# Mutating a minibinder against a bacterial endonuclease

The starting design is an 83-residue minibinder that rests its third and fourth helices, and the loop between them, against a bacterial endonuclease. The target sequence may represent just one domain of that protein.

Target: MSNQYFVYIMTFAGNPVLYTGVTNNLKHRAVKHREKLADGFTKKSNMTKLVYFETCEDVNEAISKEKQIKEDSRQKKLGLIQPMNPEWIDLYENL

Starting design: QSPVSALRRLVRGRIGRIFVNVYRRVVRRNRRRGSASAGGFDAEEFLVEGTRALERAGIEFDEAIADLVANAARLLLRLARAQ

This is the structural model for those sequences.
Amino acid sequence: MSNQYFVYIMTFAGNPVLYTGVTNNLKHRAVKHREKLADGFTKKSNMTKLVYFETCEDVNEAISKEKQIKEDSRQKKLGLIQPMNPEWIDLYENL
Amino acid sequence: QSPVSALRRLVRGRIGRIFVNVYRRVVRRNRRRGSASAGGFDAEEFLVEGTRALERAGIEFDEAIADLVANAARLLLRLARAQ
Repeated sequence: MSNQYFVYIMTFAGNPVLYTGVTNNLKHRAVKHREKLADGFTKKSNMTKLVYFETCEDVNEAISKEKQIKEDSRQKKLGLIQPMNPEWIDLYENL
Repeated sequence: QSPVSALRRLVRGRIGRIFVNVYRRVVRRNRRRGSASAGGFDAEEFLVEGTRALERAGIEFDEAIADLVANAARLLLRLARAQ
């Protein structure tokens, strides 16, 4: 079974803040985010949305890509999200 | 400071032990291949092998784990170059 890594962007209802991450199990990570949010954002949005992801087969590329996207401005992150998810739906349902 | 000692200080517990085992395997393999890389250490190979070892141990790969393995690789590369 080939290794797959995912670089992803998550947010909350109303799309206030964009989180970037990397994982080898996107479905599990999305569930875990829903269960463990207790920081300063959680009182206003109890549900996370997976709004973007891309796959990598190389862990080195995945780590580099996650770092690049994490440091991108909100506008640049929107440039990734809008073409594939213009409705800002939670992509978790299609995993 | 030895690479093993440095790894144990950087990453404690089970993950640290896994990293030490991976480090030794990567260095041993590179010496068998006659590699001229810094002290027999290949940081990209360590990243791949380390991540796979954590996956086999049931440890979820997330951004925190990615930082740990990358930081360990950078530390080991720095120590290998200083020798």

Every structure and outcome here comes from computational prediction, and nothing has been measured at the bench.

In the binder's loop, Phe61 lies against target Tyr5, Val22, Thr23, Asn24, Val59 and Ile63. Its neighbours Glu60 and Asp62 form salt bridges with target Lys32 and Arg29, respectively. Along helix 3, binder Leu47 meets target Asn60, binder Thr51 rests on target Tyr5 and Val59, and binder Glu55 hydrogen-bonds to target Tyr5 and Asn24. Helix 4 brings Glu63 to target Tyr8, Val22 and Arg29, and sets Ala66 against target Ile63.

## Candidate 1: Phe61His

Phe61His comes out behind the starting design in the prediction. The loop phenylalanine covers a largely hydrophobic patch that includes target Tyr5, Val22, Val59 and Ile63, and with histidine the binder cannot be placed reliably. The smaller, more polar ring is probably a poor partner for that surface.

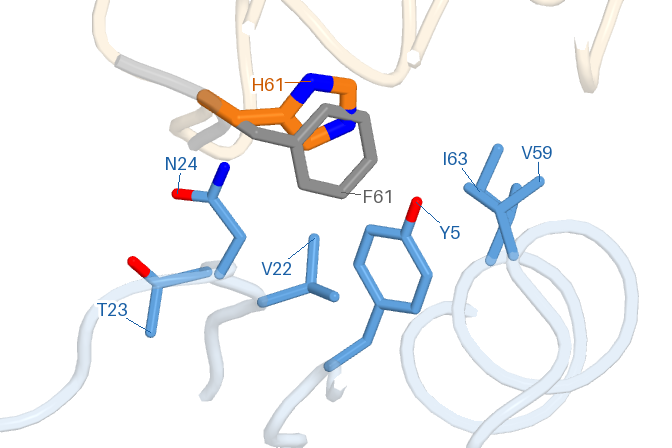
Phe61His laid onto the earlier design's pose, with the old side chain in gray, the new one in orange, and target Tyr5, Val22, Thr23, Asn24, Val59 and Ile63 in blue. Here and below, any dashes link polar atoms that lie close in one sampled model; some don't hold up in repeat predictions, and the text doesn't count them.

## Candidate 2: Asp62Phe

At the next loop position, Asp62Phe is predicted to weaken binding. Aspartate pairs with target Arg29, and phenylalanine has no charge to offer in its place. That loss may be the cause, although the variant's position is too uncertain to say where the ring goes.

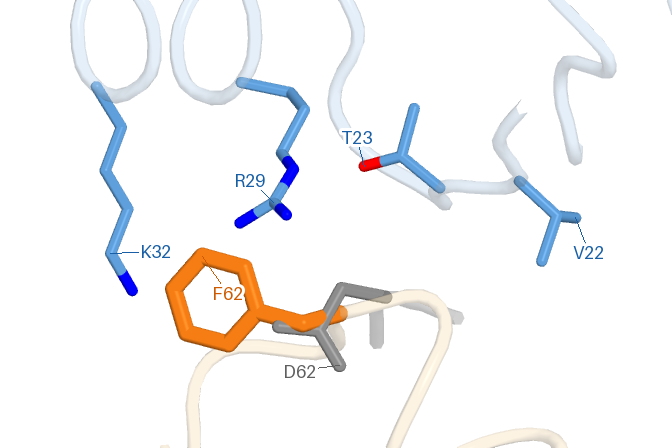
Asp62Phe overlaid on the earlier pose, with target Val22, Thr23, Arg29 and Lys32.

## Candidate 3: Ala66Ser

The prediction puts Ala66Ser, in helix 4, behind the starting design. Alanine's methyl group rests on target Ile63, whereas the serine variant has no dependable placement. A hydroxyl beside that hydrocarbon side chain would plausibly give up water without finding a hydrogen-bond partner.

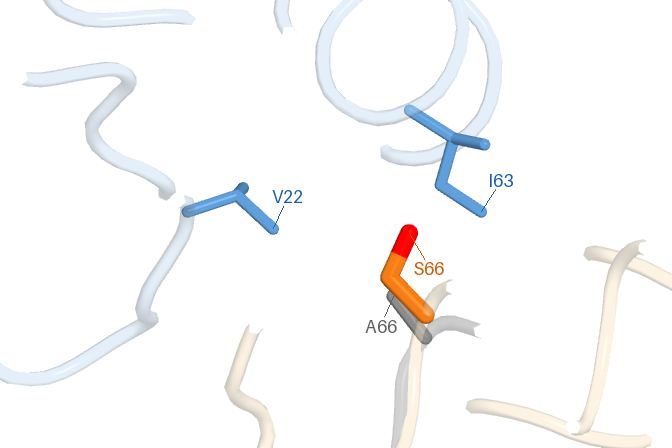
Ala66Ser beside target Val22 and Ile63.

## Candidate 4: Leu47Tyr

Leu47Tyr is expected to weaken binding, so the starting design remains the best design so far. Leucine projects from helix 3 onto target Asn60. With tyrosine, no convincing arrangement of the complex emerges, perhaps because the long, rigid ring is hard to fit against the target's helix.

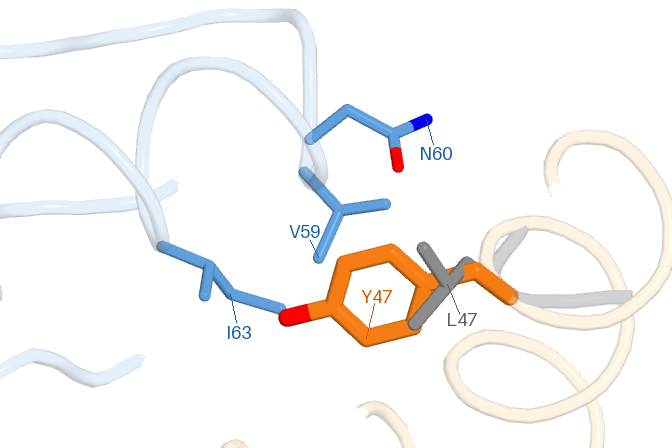
Leu47Tyr superimposed on the earlier pose, near target Val59, Asn60 and Ile63.

## Candidate 5: Glu63Ser

Glu63Ser comes out ahead in the prediction and is carried forward. At the start of helix 4, glutamate hydrogen-bonds to target Tyr8 and forms a salt bridge with target Arg29. Serine gives up those contacts but keeps the backbone-to-backbone hydrogen bond with target Val22, in a strand. Its hydroxyl adds hydrogen bonds to the backbone of that same valine and to target Glu66. Binder Glu60 meanwhile picks up a salt bridge with target Arg29.

A short hydroxyl seems to suit this spot better than a long carboxylate, fastening the binder to the strand while removing a negative charge near target Glu66.

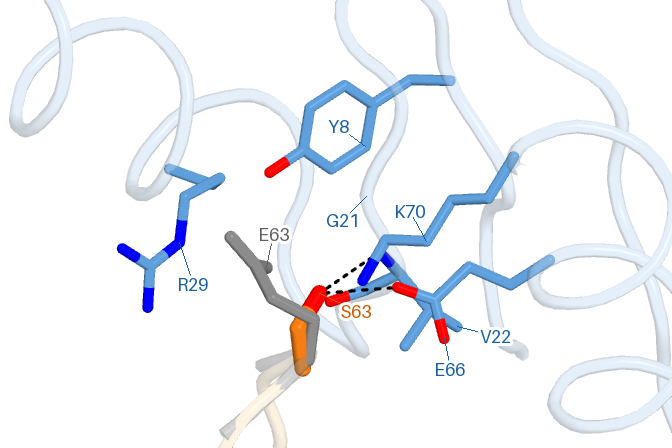
Glu63Ser among target Tyr8, Gly21, Val22, Arg29, Glu66 and Lys70.

## Candidate 6: Ser63Val

Ser63Val falls far behind the best design so far in the prediction. Valine lacks the hydroxyl that bonds to target Val22 and Glu66, and the binder's placement becomes uncertain. Its branched side chain may also hinder the close approach of the two backbones.

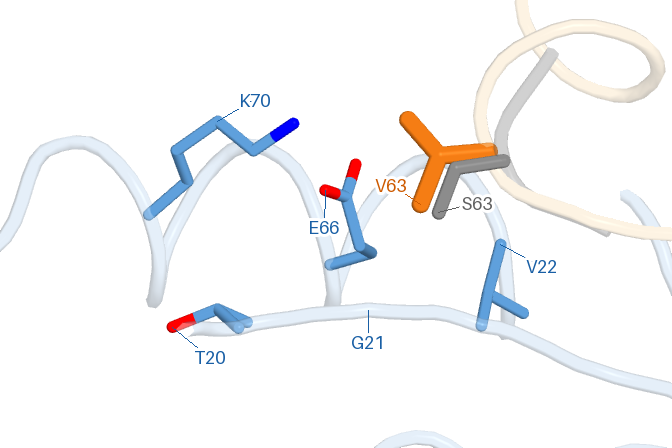
Ser63Val with target Thr20, Gly21, Val22, Glu66 and Lys70.

## Candidate 7: Ala66Val

Predicted binding weakens sharply with Ala66Val. Alanine fits against target Ile63, and although valine is also nonpolar, it yields no trustworthy model of the complex. The likeliest reading is that helix 4 lies too close to the target for the extra methyl groups.

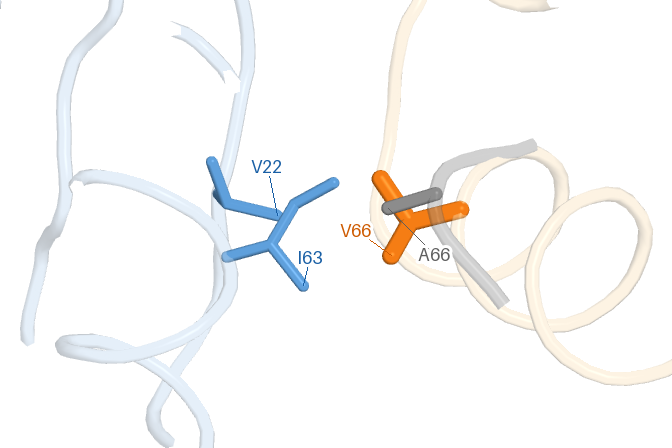
Ala66Val next to target Val22 and Ile63.

## Candidate 8: Val48Arg

Val48Arg is predicted to strengthen binding, and it joins Glu63Ser in the best design so far. From helix 3, valine only grazes target Asp58, Val59 and Asn60. Arginine reaches far enough to form a salt bridge with Asp58, in a target loop, while lying against target Val59. Both parts of the side chain probably help, with the charged tip meeting the carboxylate and the aliphatic stem covering a nonpolar neighbour.

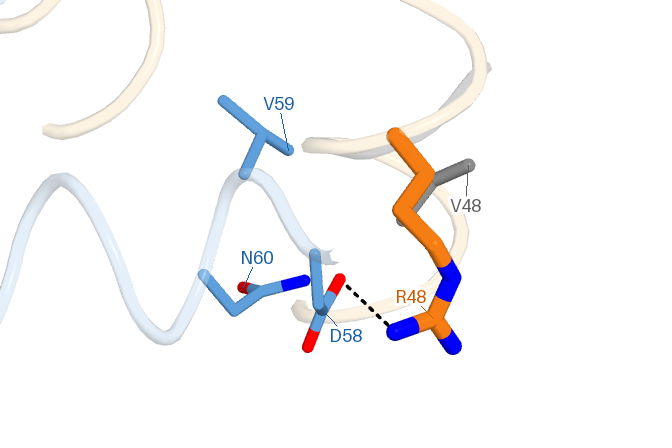
Val48Arg alongside target Asp58, Val59 and Asn60.

## Candidate 9: Asp62Gln

With Asp62Gln, the design comes out far behind in the prediction. Glutamine still leans on target Arg29, but the salt bridge is gone, and binder Glu60 also loses its bridge to target Lys32. Taken with the phenylalanine result, this suggests that the loop depends on a negative charge here, and that polarity alone is no substitute.

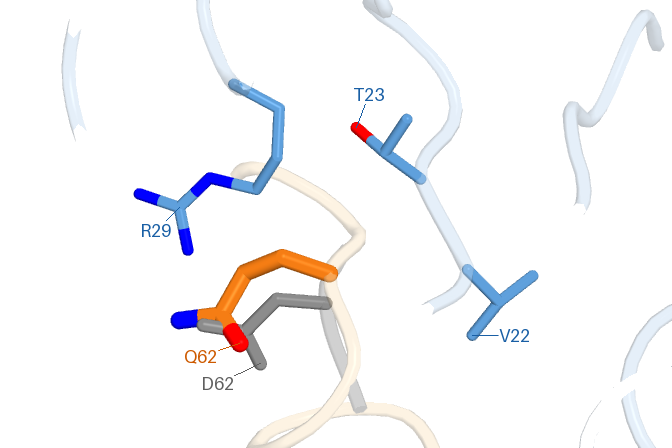
Asp62Gln with target Val22, Thr23 and Arg29.

## Candidate 10: Ala66Tyr

Ala66Tyr is predicted to weaken binding greatly. A large aromatic ring replaces the methyl group facing target Ile63, and the binder no longer has a well-defined position. As with valine, crowding is a reasonable inference.

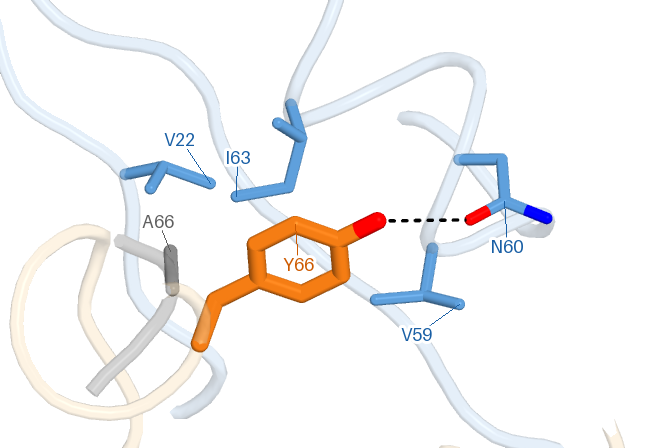
Ala66Tyr near target Val22, Val59, Asn60 and Ile63.

## Candidate 11: Phe61Tyr

The prediction places Phe61Tyr far behind the best design so far. The mutation adds only a hydroxyl to the ring surrounded by target Tyr5, Val22, Val59 and Ile63, yet the complex can no longer be modelled with confidence. The site may offer that group neither room nor a polar partner.

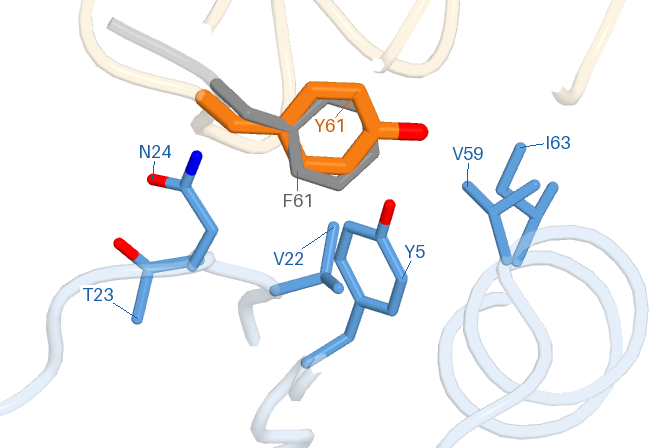
Phe61Tyr among target Tyr5, Val22, Thr23, Asn24, Val59 and Ile63.

## Candidate 12: Arg48His

Arg48His weakens predicted binding by a wide margin. Histidine stays against target Val59 and hydrogen-bonds to target Asp58 and Asn60, while binder Arg52 gains a hydrogen bond to target Asn3. However, the salt bridge to target Asp58 disappears, as does a backbone hydrogen bond between binder Glu44 and target Asn60. The new bonds apparently cannot make up for arginine's charge and reach, histidine being shorter and mostly neutral.

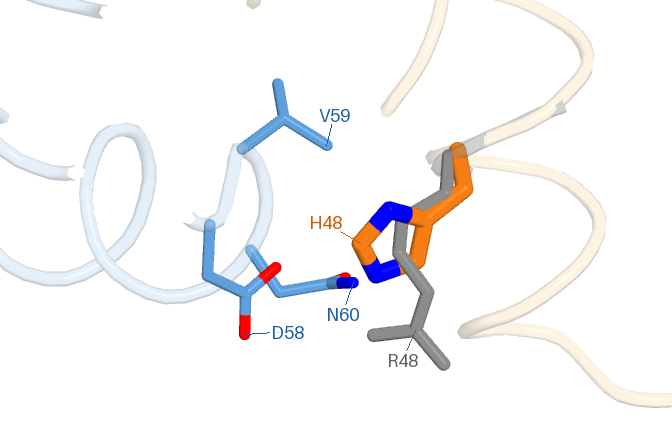
Arg48His beside target Asp58, Val59 and Asn60.

## Candidate 13: Phe61Asp

Phe61Asp ends up far behind in the prediction. It removes the ring spanning the patch from target Tyr5 to Ile63 and leaves the binding geometry unresolved. Aspartate would cover much less of that surface, and burying its charge there is likely to be costly.

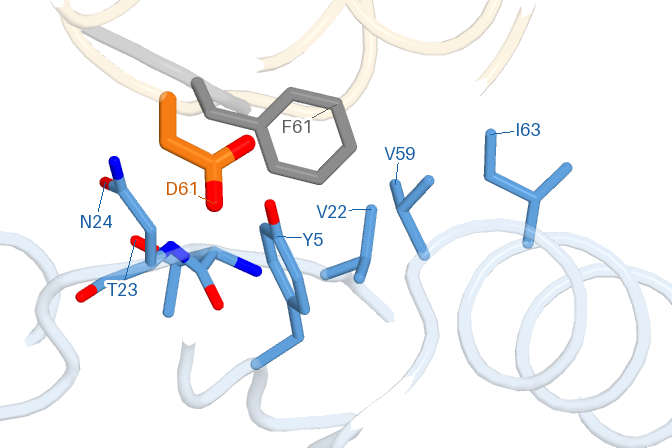
Phe61Asp laid onto the earlier pose, with target Tyr5, Val22, Thr23, Asn24, Val59 and Ile63.

## Candidate 14: Ala66Gly

Ala66Gly comes out behind the best design so far in the prediction. Without the methyl group, the residue only brushes target Ile63, and glycine's flexibility may loosen helix 4 as well. Since larger and more polar replacements also lose ground, alanine appears to match both the size and the chemistry of this gap.

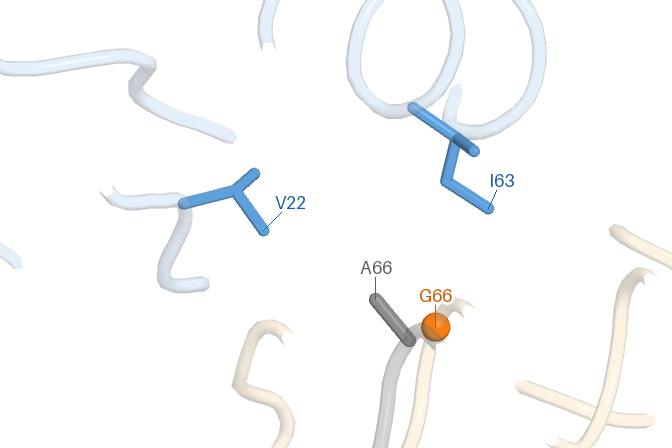
Ala66Gly with target Val22 and Ile63.

## Candidate 15: Leu47His

Binding is predicted to be much weaker with Leu47His. Leucine's contact with target Asn60 gives way to a complex too uncertain to interpret. Histidine could in principle hydrogen-bond to asparagine, but this result and the one for tyrosine suggest that a flat, polar-edged ring fits poorly here.

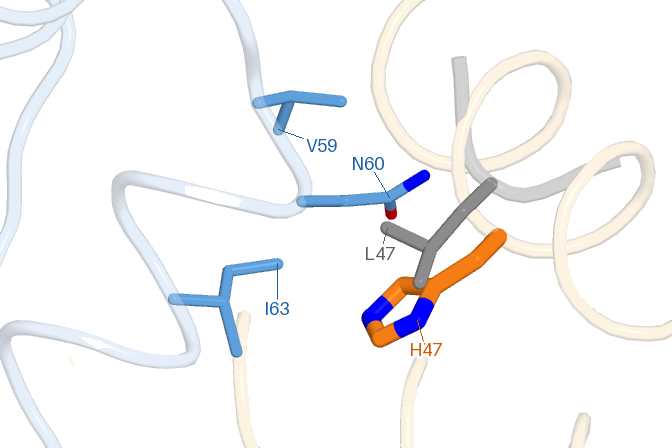
Leu47His near target Val59, Asn60 and Ile63.

## Candidate 16: Glu55Leu

Glu55Leu comes out about level in the prediction and is not carried forward. The helix 3 glutamate hydrogen-bonds to target Tyr5 and Asn24, while leucine makes only glancing contact with them and with target Asn3. Those hydrogen bonds seem to contribute little overall, possibly because water competes for the same groups.

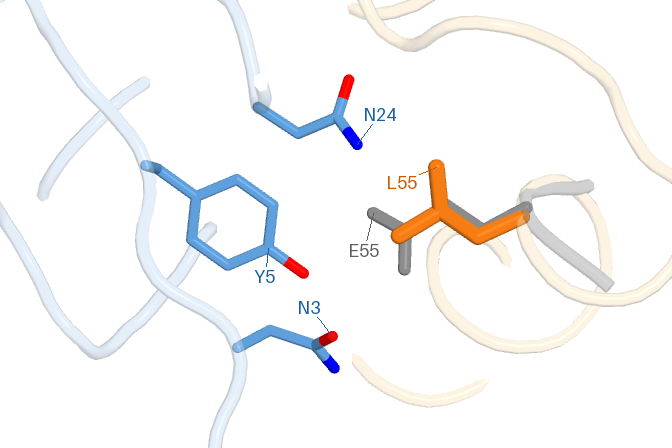
Glu55Leu alongside target Asn3, Tyr5 and Asn24.

## Candidate 17: Leu47Val

Leu47Val is predicted to strengthen binding and is kept. Valine rests on target Asn60 as leucine does, and the backbone hydrogen bond between binder Phe61 and target Asn24 is lost, so the contacts do not explain the gain. One possibility is that a more compact aliphatic side chain lets helix 3 settle more comfortably.

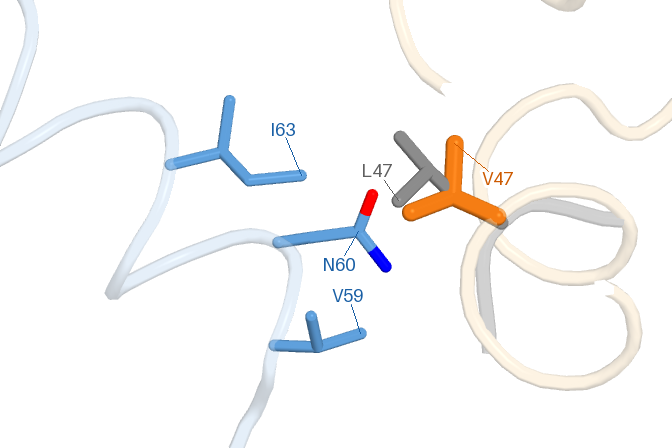
Leu47Val with target Val59, Asn60 and Ile63.

## The final design and what this target wants

The best design overall is Leu47Val/Val48Arg/Glu63Ser. It comes out far ahead of the starting design in the prediction, and its interface is modelled with confidence.

Final design: QSPVSALRRLVRGRIGRIFVNVYRRVVRRNRRRGSASAGGFDAEEFVREGTRALERAGIEFDSAIADLVANAARLLLRLARAQ

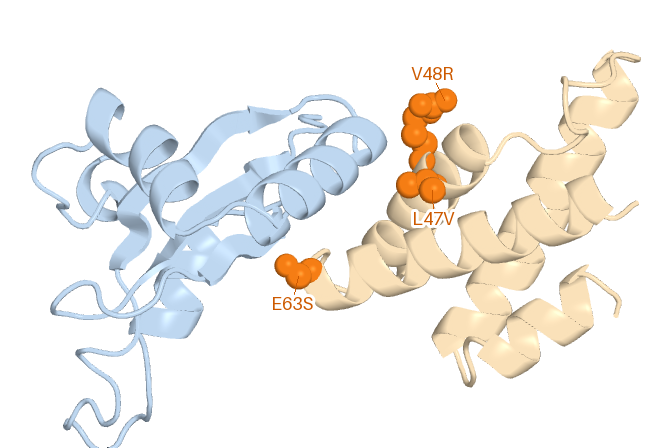
The whole final complex, with the target in pale blue, the binder in pale orange, and the side chains changed by Leu47Val/Val48Arg/Glu63Ser as orange spheres.

The predictions favor a closely fitted nonpolar centre. Binder Phe61 covers the patch around target Tyr5, Val22, Val59 and Ile63, and histidine, tyrosine and aspartate all fare worse there. Binder Thr51 adjoins it, though no candidate tests that position. Against target Ile63, binder position 66 does best with alanine, and it pays for added bulk, a hydroxyl or the loss of its methyl group.

Around that centre, the predictions favor polar side chains matched to particular partners. Binder position 63 prefers serine, whose hydroxyl reaches the backbone of target Val22 and also bonds to target Glu66. Position 48 prefers a long, positive arginine facing target Asp58. Aspartate is worth keeping at position 62, near target Arg29, since both neutral replacements come out behind, although its salt bridge is not among the final model's contacts.

At binder position 47, beside target Asn60, compact valine is favored, while position 55 tolerates leucine in place of glutamate. The changes to avoid, on these predictions, are rings at position 47, added polarity at 61, extra bulk at 66, and removal of the hydroxyl at 63 or the charges at 48 and 62.